Scientist: The target is a bacterial DUF6898 domain-containing protein: MTDNPLKNREVIIEFQQIGTIVRVSAMDVKTLTEAIIQGPANTPKPILERNALKKLEYTLKKKGIIPA

The starting nanobody, numbered sequentially along its chain, is: QVQLVESGGGLVQPGGSLRLSCAASGFTSSPFIITTMGWFRQAPGQGLEAVAAILSIRGTPYYADSVKGRFTISRDNSKNTLYLQMNSLRAEDTAVYYCAASVIDLGLGDDTEMYWGQGTLVTVSS

This is the structural model for those sequences.
Amino acid sequence: MTDNPLKNREVIIEFQQIGTIVRVSAMDVKTLTEAIIQGPANTPKPILERNALKKLEYTLKKKGIIPA
Amino acid sequence: QVQLVESGGGLVQPGGSLRLSCAASGFTSSPFIITTMGWFRQAPGQGLEAVAAILSIRGTPYYADSVKGRFTISRDNSKNTLYLQMNSLRAEDTAVYYCAASVIDLGLGDDTEMYWGQGTLVTVSS
């Protein structure tokens, strides 16, 4: 019964390819909390995005900004 | 240890301009990286509001709708200093402005910690 904890939050996502690696940032606008992941450059963007959002969710929960 | 020091606040008339600065220090001997820097503000009797930020990877600026077109955020990485140019100031911009920075410990991977300055007061009044 876990709701989507990010569903009503504005999040900005950036991608940067560095050779064979892509860095992805997801930032929660309200708190400026940022999560960063890396993955192979040949990874589909939806997968990279999903992983970055999952890490942001974890980070927001760990910091007490959203409920665990 | 990271420290953030704001400056540039003061009293200004409506329509005026101010430039806020935020100097970051204390990370030169460490594997830490400052990622996102930004500004929050708190008006009397209200909660904190994110005003503007520069994102870590591409340096993309973010602005709250209430300040778009009037405020410009910038960062001088050679000085580890964040700036907020505030133009066309209005009475509702009156607040304490706080600098904030996200810091990553490169040796431990992926956790970020947020550091805050002490705040600088901006008063916009006739």

The structures and binding effects here may be plausible, but all are computed rather than measured.

The first trial is I57K, in the binder's CDR2. What happens?

Colleague: Computed binding goes down. A branched hydrophobic side chain becomes long and positively charged, but neither version can be placed reliably on the target, so no contact explains the drop.

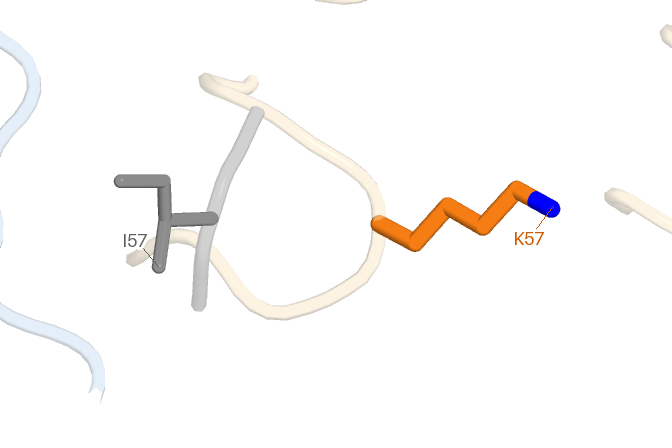
I57K with the old binder laid onto the new pose, old side chain gray and new orange; target residues, blue in close-ups, are too distant to appear. Only one of the repeated predictions is pictured each time, with dashes for its possible hydrogen bonds; the description keeps to bonds found in a majority of the models.

Scientist: What about a small polar residue there, I57S?

Colleague: That also ranks worse than the start, which remains the reference, our best design so far. Both results suggest a preference for a hydrophobic side chain here, though the docking is still uncertain.

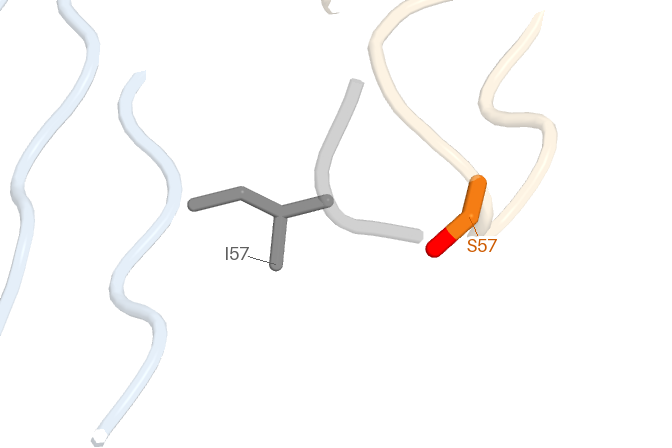
I57S with the old binder laid onto the new pose and no target residue near enough to draw.

Scientist: How does L55F, also in CDR2, fare?

Colleague: It is expected to hurt. The aromatic ring may be too bulky, but without a dependable pose for either design, that is a guess.

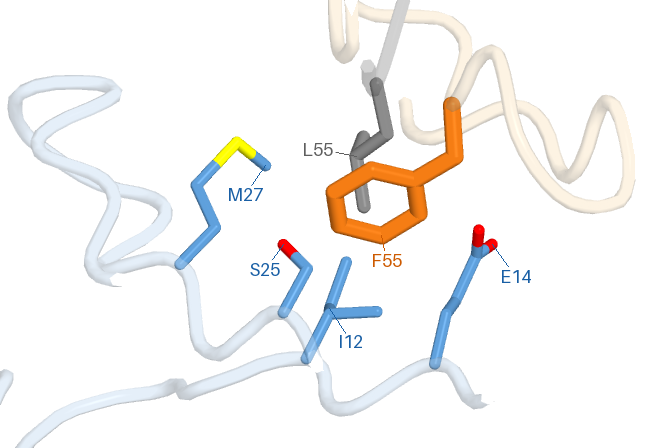
L55F with target residues I12, E14, S25 and M27.

Scientist: And I57K and R58K in CDR2, together with S102E in CDR3?

Colleague: The combination ranks worse, and the binder's placement stays unresolved. I57K is unfavorable alone, so this says little about the other two replacements.

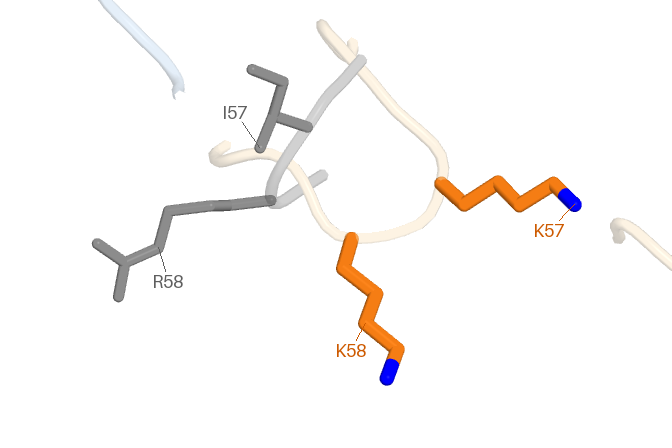
I57K and R58K with the old binder laid onto the new pose and no target residue within drawing range.

Scientist: What does T35L do in CDR1?

Colleague: Computed binding is about level, so the reference stays. The model now places the leucine against target E34 and I36, but those contacts bring no clear advantage.

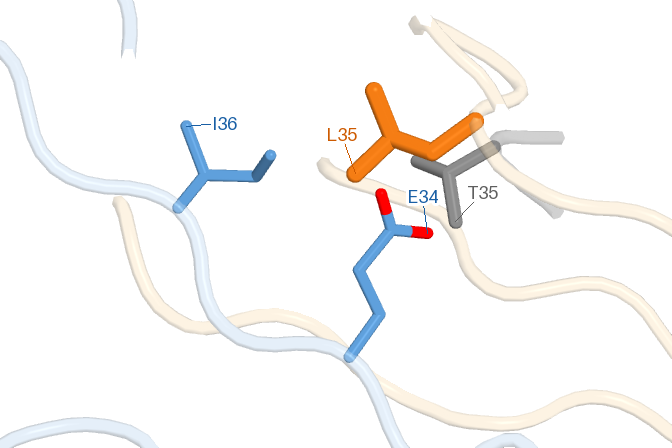
T35L with target residues E34 and I36.

Scientist: Next comes S102Y, in CDR3.

Colleague: Computed binding goes up, and this becomes the reference. Where the serine version has no settled pose, the tyrosine lies against target L32, T33, E34 and K63. Its broad ring plausibly spans the gap between the target's strand and helix, which serine is too short to do.

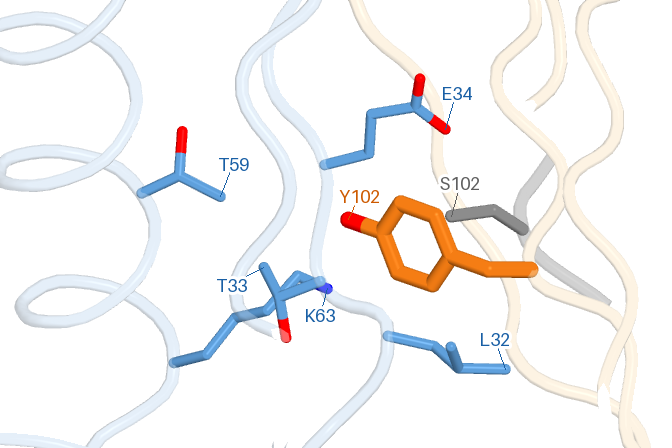
S102Y with target residues L32, T33, E34, T59 and K63.

Scientist: With that tyrosine in place, what about S56F in CDR2?

Colleague: It ranks far worse. The binder's serine hydrogen-bonds to target E34, and with phenylalanine no reliable pose remains. The ring has no hydroxyl to offer the carboxylate and may crowd it too.

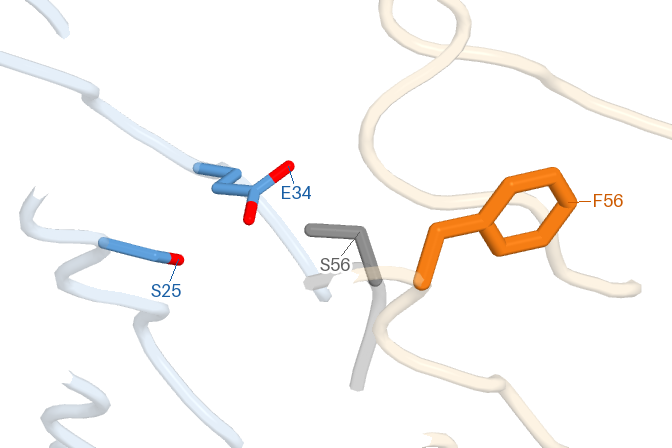
S56F with target residues S25 and E34.

Scientist: Suppose T36L in CDR1 comes with L55I and R58K in CDR2.

Colleague: Computed binding falls sharply. In the reference, binder T36 hydrogen-bonds to target E34, and binder L55 rests on target I12, E14 and M27. Binder R58 hydrogen-bonds to target E14 and the backbone of F15. The variant has no convincing placement, and the blame can't be divided among its replacements.

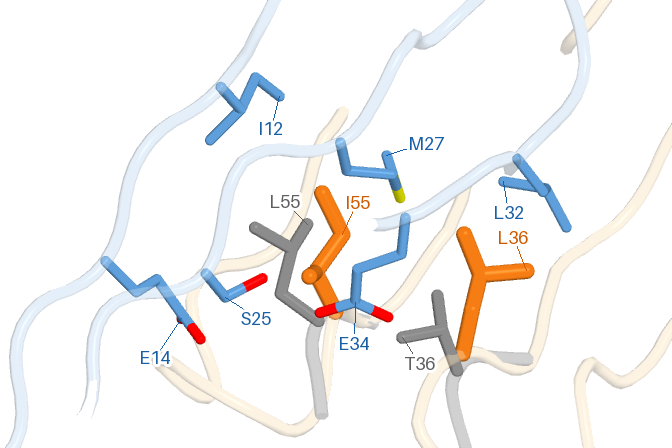
L55I and T36L, with the variant laid onto the earlier pose, beside target I12, E14, M27, L32 and E34.

Scientist: And R58H by itself?

Colleague: It ranks worse, and the docking becomes uncertain. Arginine lies along target E14 and reaches the backbone of F15; the shorter, stiffer histidine probably cannot do both.

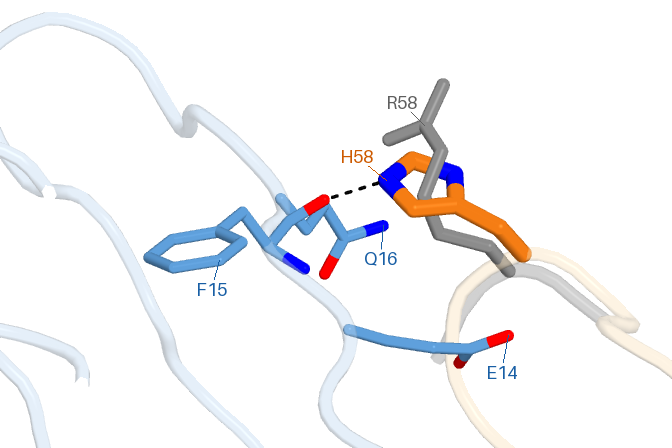
R58H with target residues E14, F15 and Q16.

Scientist: Back at binder position 57, how does I57L do?

Colleague: It is expected to help, and it joins the reference. Isoleucine contacts target Q16, R23 and S25, with a backbone hydrogen bond to E14. Leucine keeps these, adding packing against target E14 and V24 and a backbone bond to Q16. Elsewhere, binder P31 gains a backbone bond to target R23, while binder R58 loses its bond to target F15. Moving the side chain's branch outward may let the loop settle closer to the target's strands.

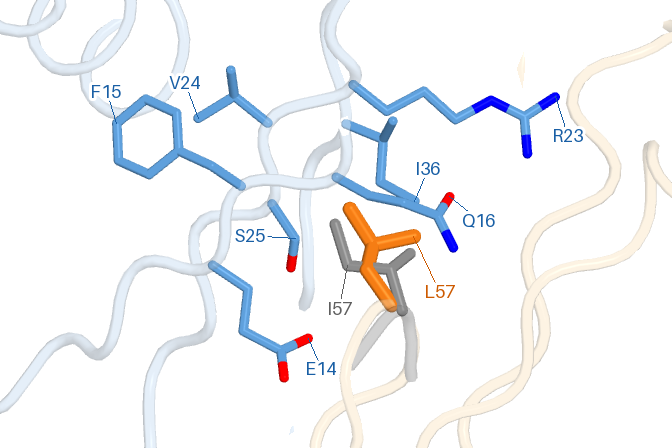
I57L with target residues including E14, Q16, R23, V24 and S25.

Scientist: What follows from T60L and Y62P in CDR2, plus D110K in CDR3?

Colleague: A large drop in computed binding, with no trustworthy pose. In the reference, binder T60 hydrogen-bonds to target E14, binder Y62 covers target I12 and V29, and binder D110 forms a salt bridge with target K55. Losing the hydroxyl, trading the ring for proline or setting lysine opposite lysine could each be costly.

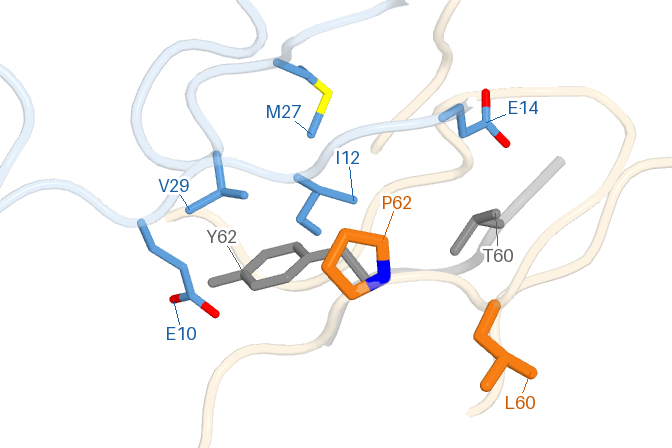
Y62P and T60L, with the variant laid onto the earlier pose, beside target E10, I12, E14, M27 and V29.

Scientist: How about L57I with Y102L and T112D, the latter two in CDR3?

Colleague: That ranks worse. Binder positions 57, 59 and 60 lose their backbone bonds to target E14. Leucine at 102 keeps target T33 and E34 but misses L32 and K63. Binder D112 turns a hydrogen bond with target K63 into a salt bridge, which apparently doesn't offset the losses, though its own effect isn't isolated.

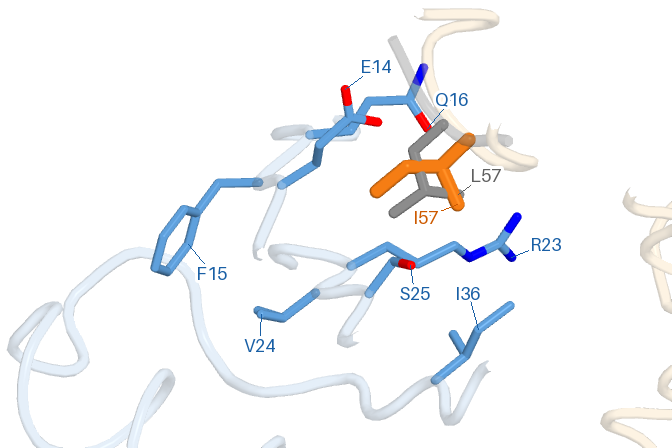
L57I with target residues including E14, Q16, R23, V24 and S25.

Scientist: What does L55Y do in CDR2?

Colleague: It is expected to hurt badly. Leucine fits against target I12, E14 and M27, whereas the tyrosine variant cannot be docked with confidence. Taken with L55F, this suggests there is too little room for an aromatic ring.

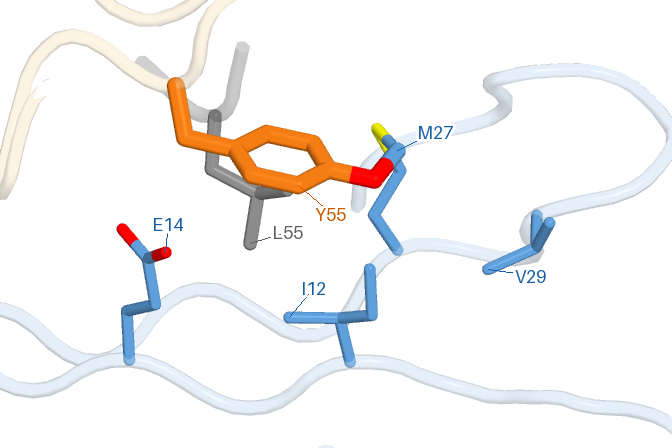
L55Y with target residues I12, E14, M27 and V29.

Scientist: And an aromatic in CDR1, I34F?

Colleague: This ranks better and becomes the reference. Isoleucine touches only target I36, while phenylalanine also reaches R23. A flat ring suits both an aliphatic neighbor and arginine's long side chain, which may outweigh binder M114 losing contact with target L32.

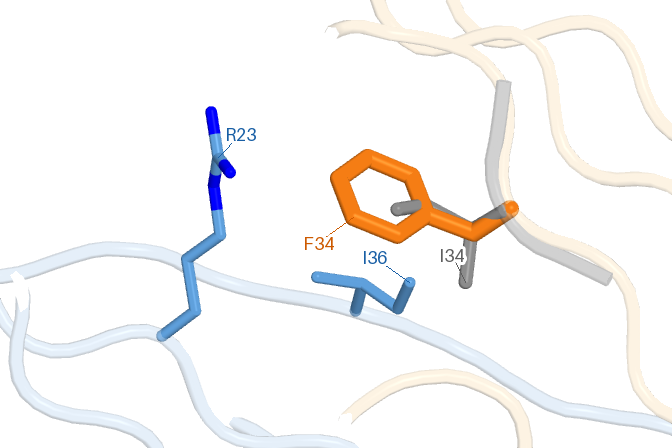
I34F with target residues R23 and I36.

Scientist: Next are T35S and T36S in CDR1, with L55P in CDR2.

Colleague: Computed binding goes up, and all three are carried forward. Binder position 35 goes from no stable contact to grazing target E34. At 36, threonine's packing on target L32 and hydrogen bond to E34 give way to serine's contact with M27 and bond to the L32 backbone. Proline keeps leucine's target partners, I12, E14 and M27.

Binder S56 also gains a backbone bond to target E34, and binder M114 regains target L32. Smaller side chains and a stiffer loop may allow a closer fit, but no single replacement can take the credit.

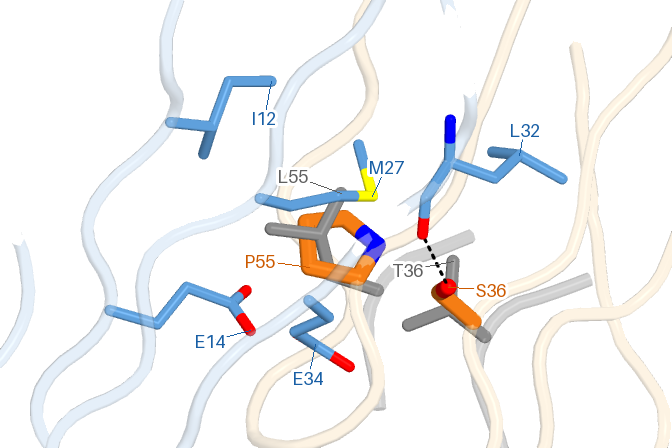
L55P and T36S with target residues I12, E14, M27, L32 and E34.

Scientist: What of P55L and S56T in CDR2, alongside L106G in CDR3?

Colleague: They rank far worse. Binder positions 55 and 56 keep their contacts, but glycine gives up leucine's packing on target I36. Binder F34 also leaves target R23 and I36, and binder D110 loses its salt bridge to target K55. New contacts elsewhere, including binder L57 on target I36, don't compensate. Removing the CDR3 leucine is a plausible cause, though the CDR2 replacements may contribute.

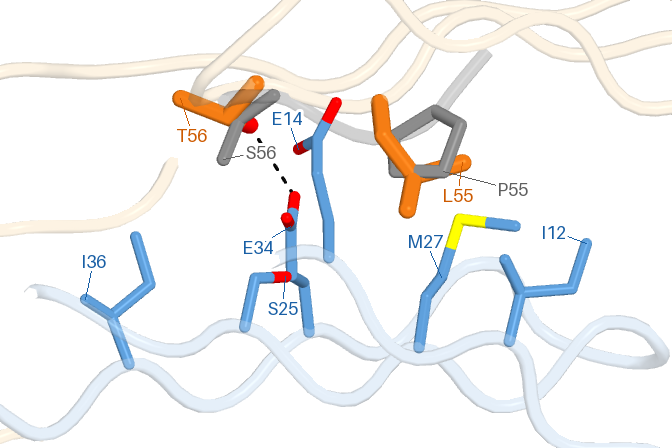
P55L and S56T with target residues I12, E14, S25, M27, E34 and I36.

Scientist: How does Y102K fare in CDR3?

Colleague: Computed binding goes down. Lysine still touches target L32 and hydrogen-bonds to T33 and the T31 backbone, but loses the ring's contacts with E34 and K63. Binder F34's packing and binder D110's salt bridge disappear too. The tyrosine may help seat the whole binder in a way that a flexible, charged chain does not.

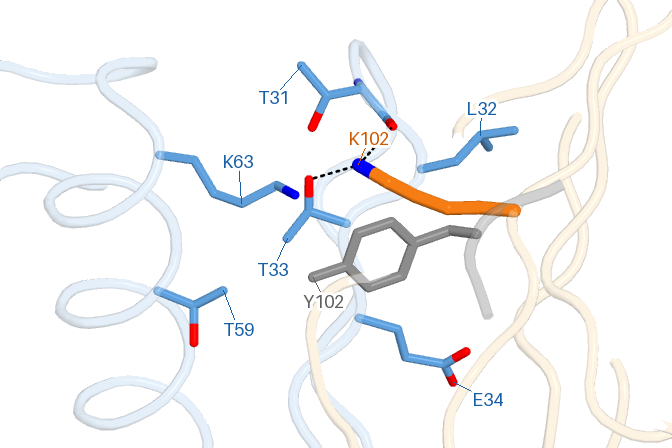
Y102K with target residues T31, L32, T33, E34, T59 and K63.

Scientist: And S56I in CDR2?

Colleague: It ranks far worse. Serine bonds to target E34 through both backbone and side chain, and isoleucine leaves the pose undetermined. As with S56F, a larger nonpolar group seems a poor partner for that carboxylate.

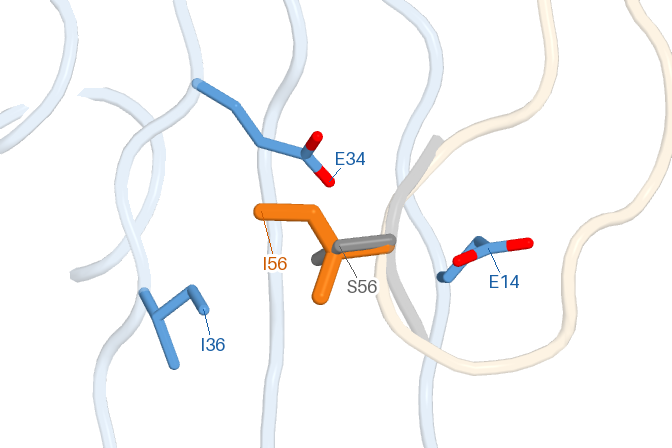
S56I with target residues E14, E34 and I36.

Scientist: Which design is best overall?

Colleague: The one carrying I34F, T35S, T36S, L55P, I57L and S102Y. It ranks far better than the start and has a confidently predicted interface. Its sequence is: QVQLVESGGGLVQPGGSLRLSCAASGFTSSPFIFSSMGWFRQAPGQGLEAVAAIPSLRGTPYYADSVKGRFTISRDNSKNTLYLQMNSLRAEDTAVYYCAAYVIDLGLGDDTEMYWGQGTLVTVSS

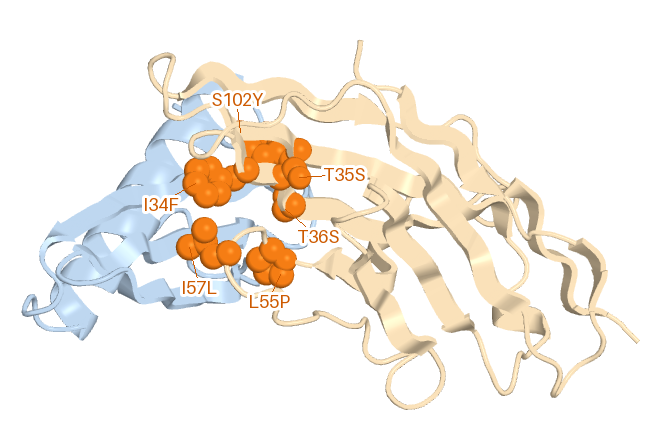
The whole final complex, with the target pale blue, the binder pale orange and side chains that differ from the start as orange spheres.

Scientist: So what does this target want from a binder?

Colleague: The predictions favor a CDR2 that lies close along the target's strands and hydrogen-bonds to two glutamates. Binder residues 57 to 60 engage target E14 through backbone bonds, helped by the hydroxyl of binder T60, while a small polar serine at 56 serves target E34. Around these, they favor leucine at 57, arginine at 58 and a compact nonpolar residue at 55, where proline does well in company with serines at 35 and 36.

Aromatic rings are favored at binder 34, against target R23 and I36, and at 102, between target L32 to E34 and K63. The best model also has binder I104 and L106 covering target I36, binder F40 and M114 on target L32, and binder D110 paired with target K55, though none of these is tested alone.

On the binder, the predictions argue against aromatics at 55, bulky hydrophobes at 56, lysine or serine at 57, histidine at 58 and giving up the ring at 102.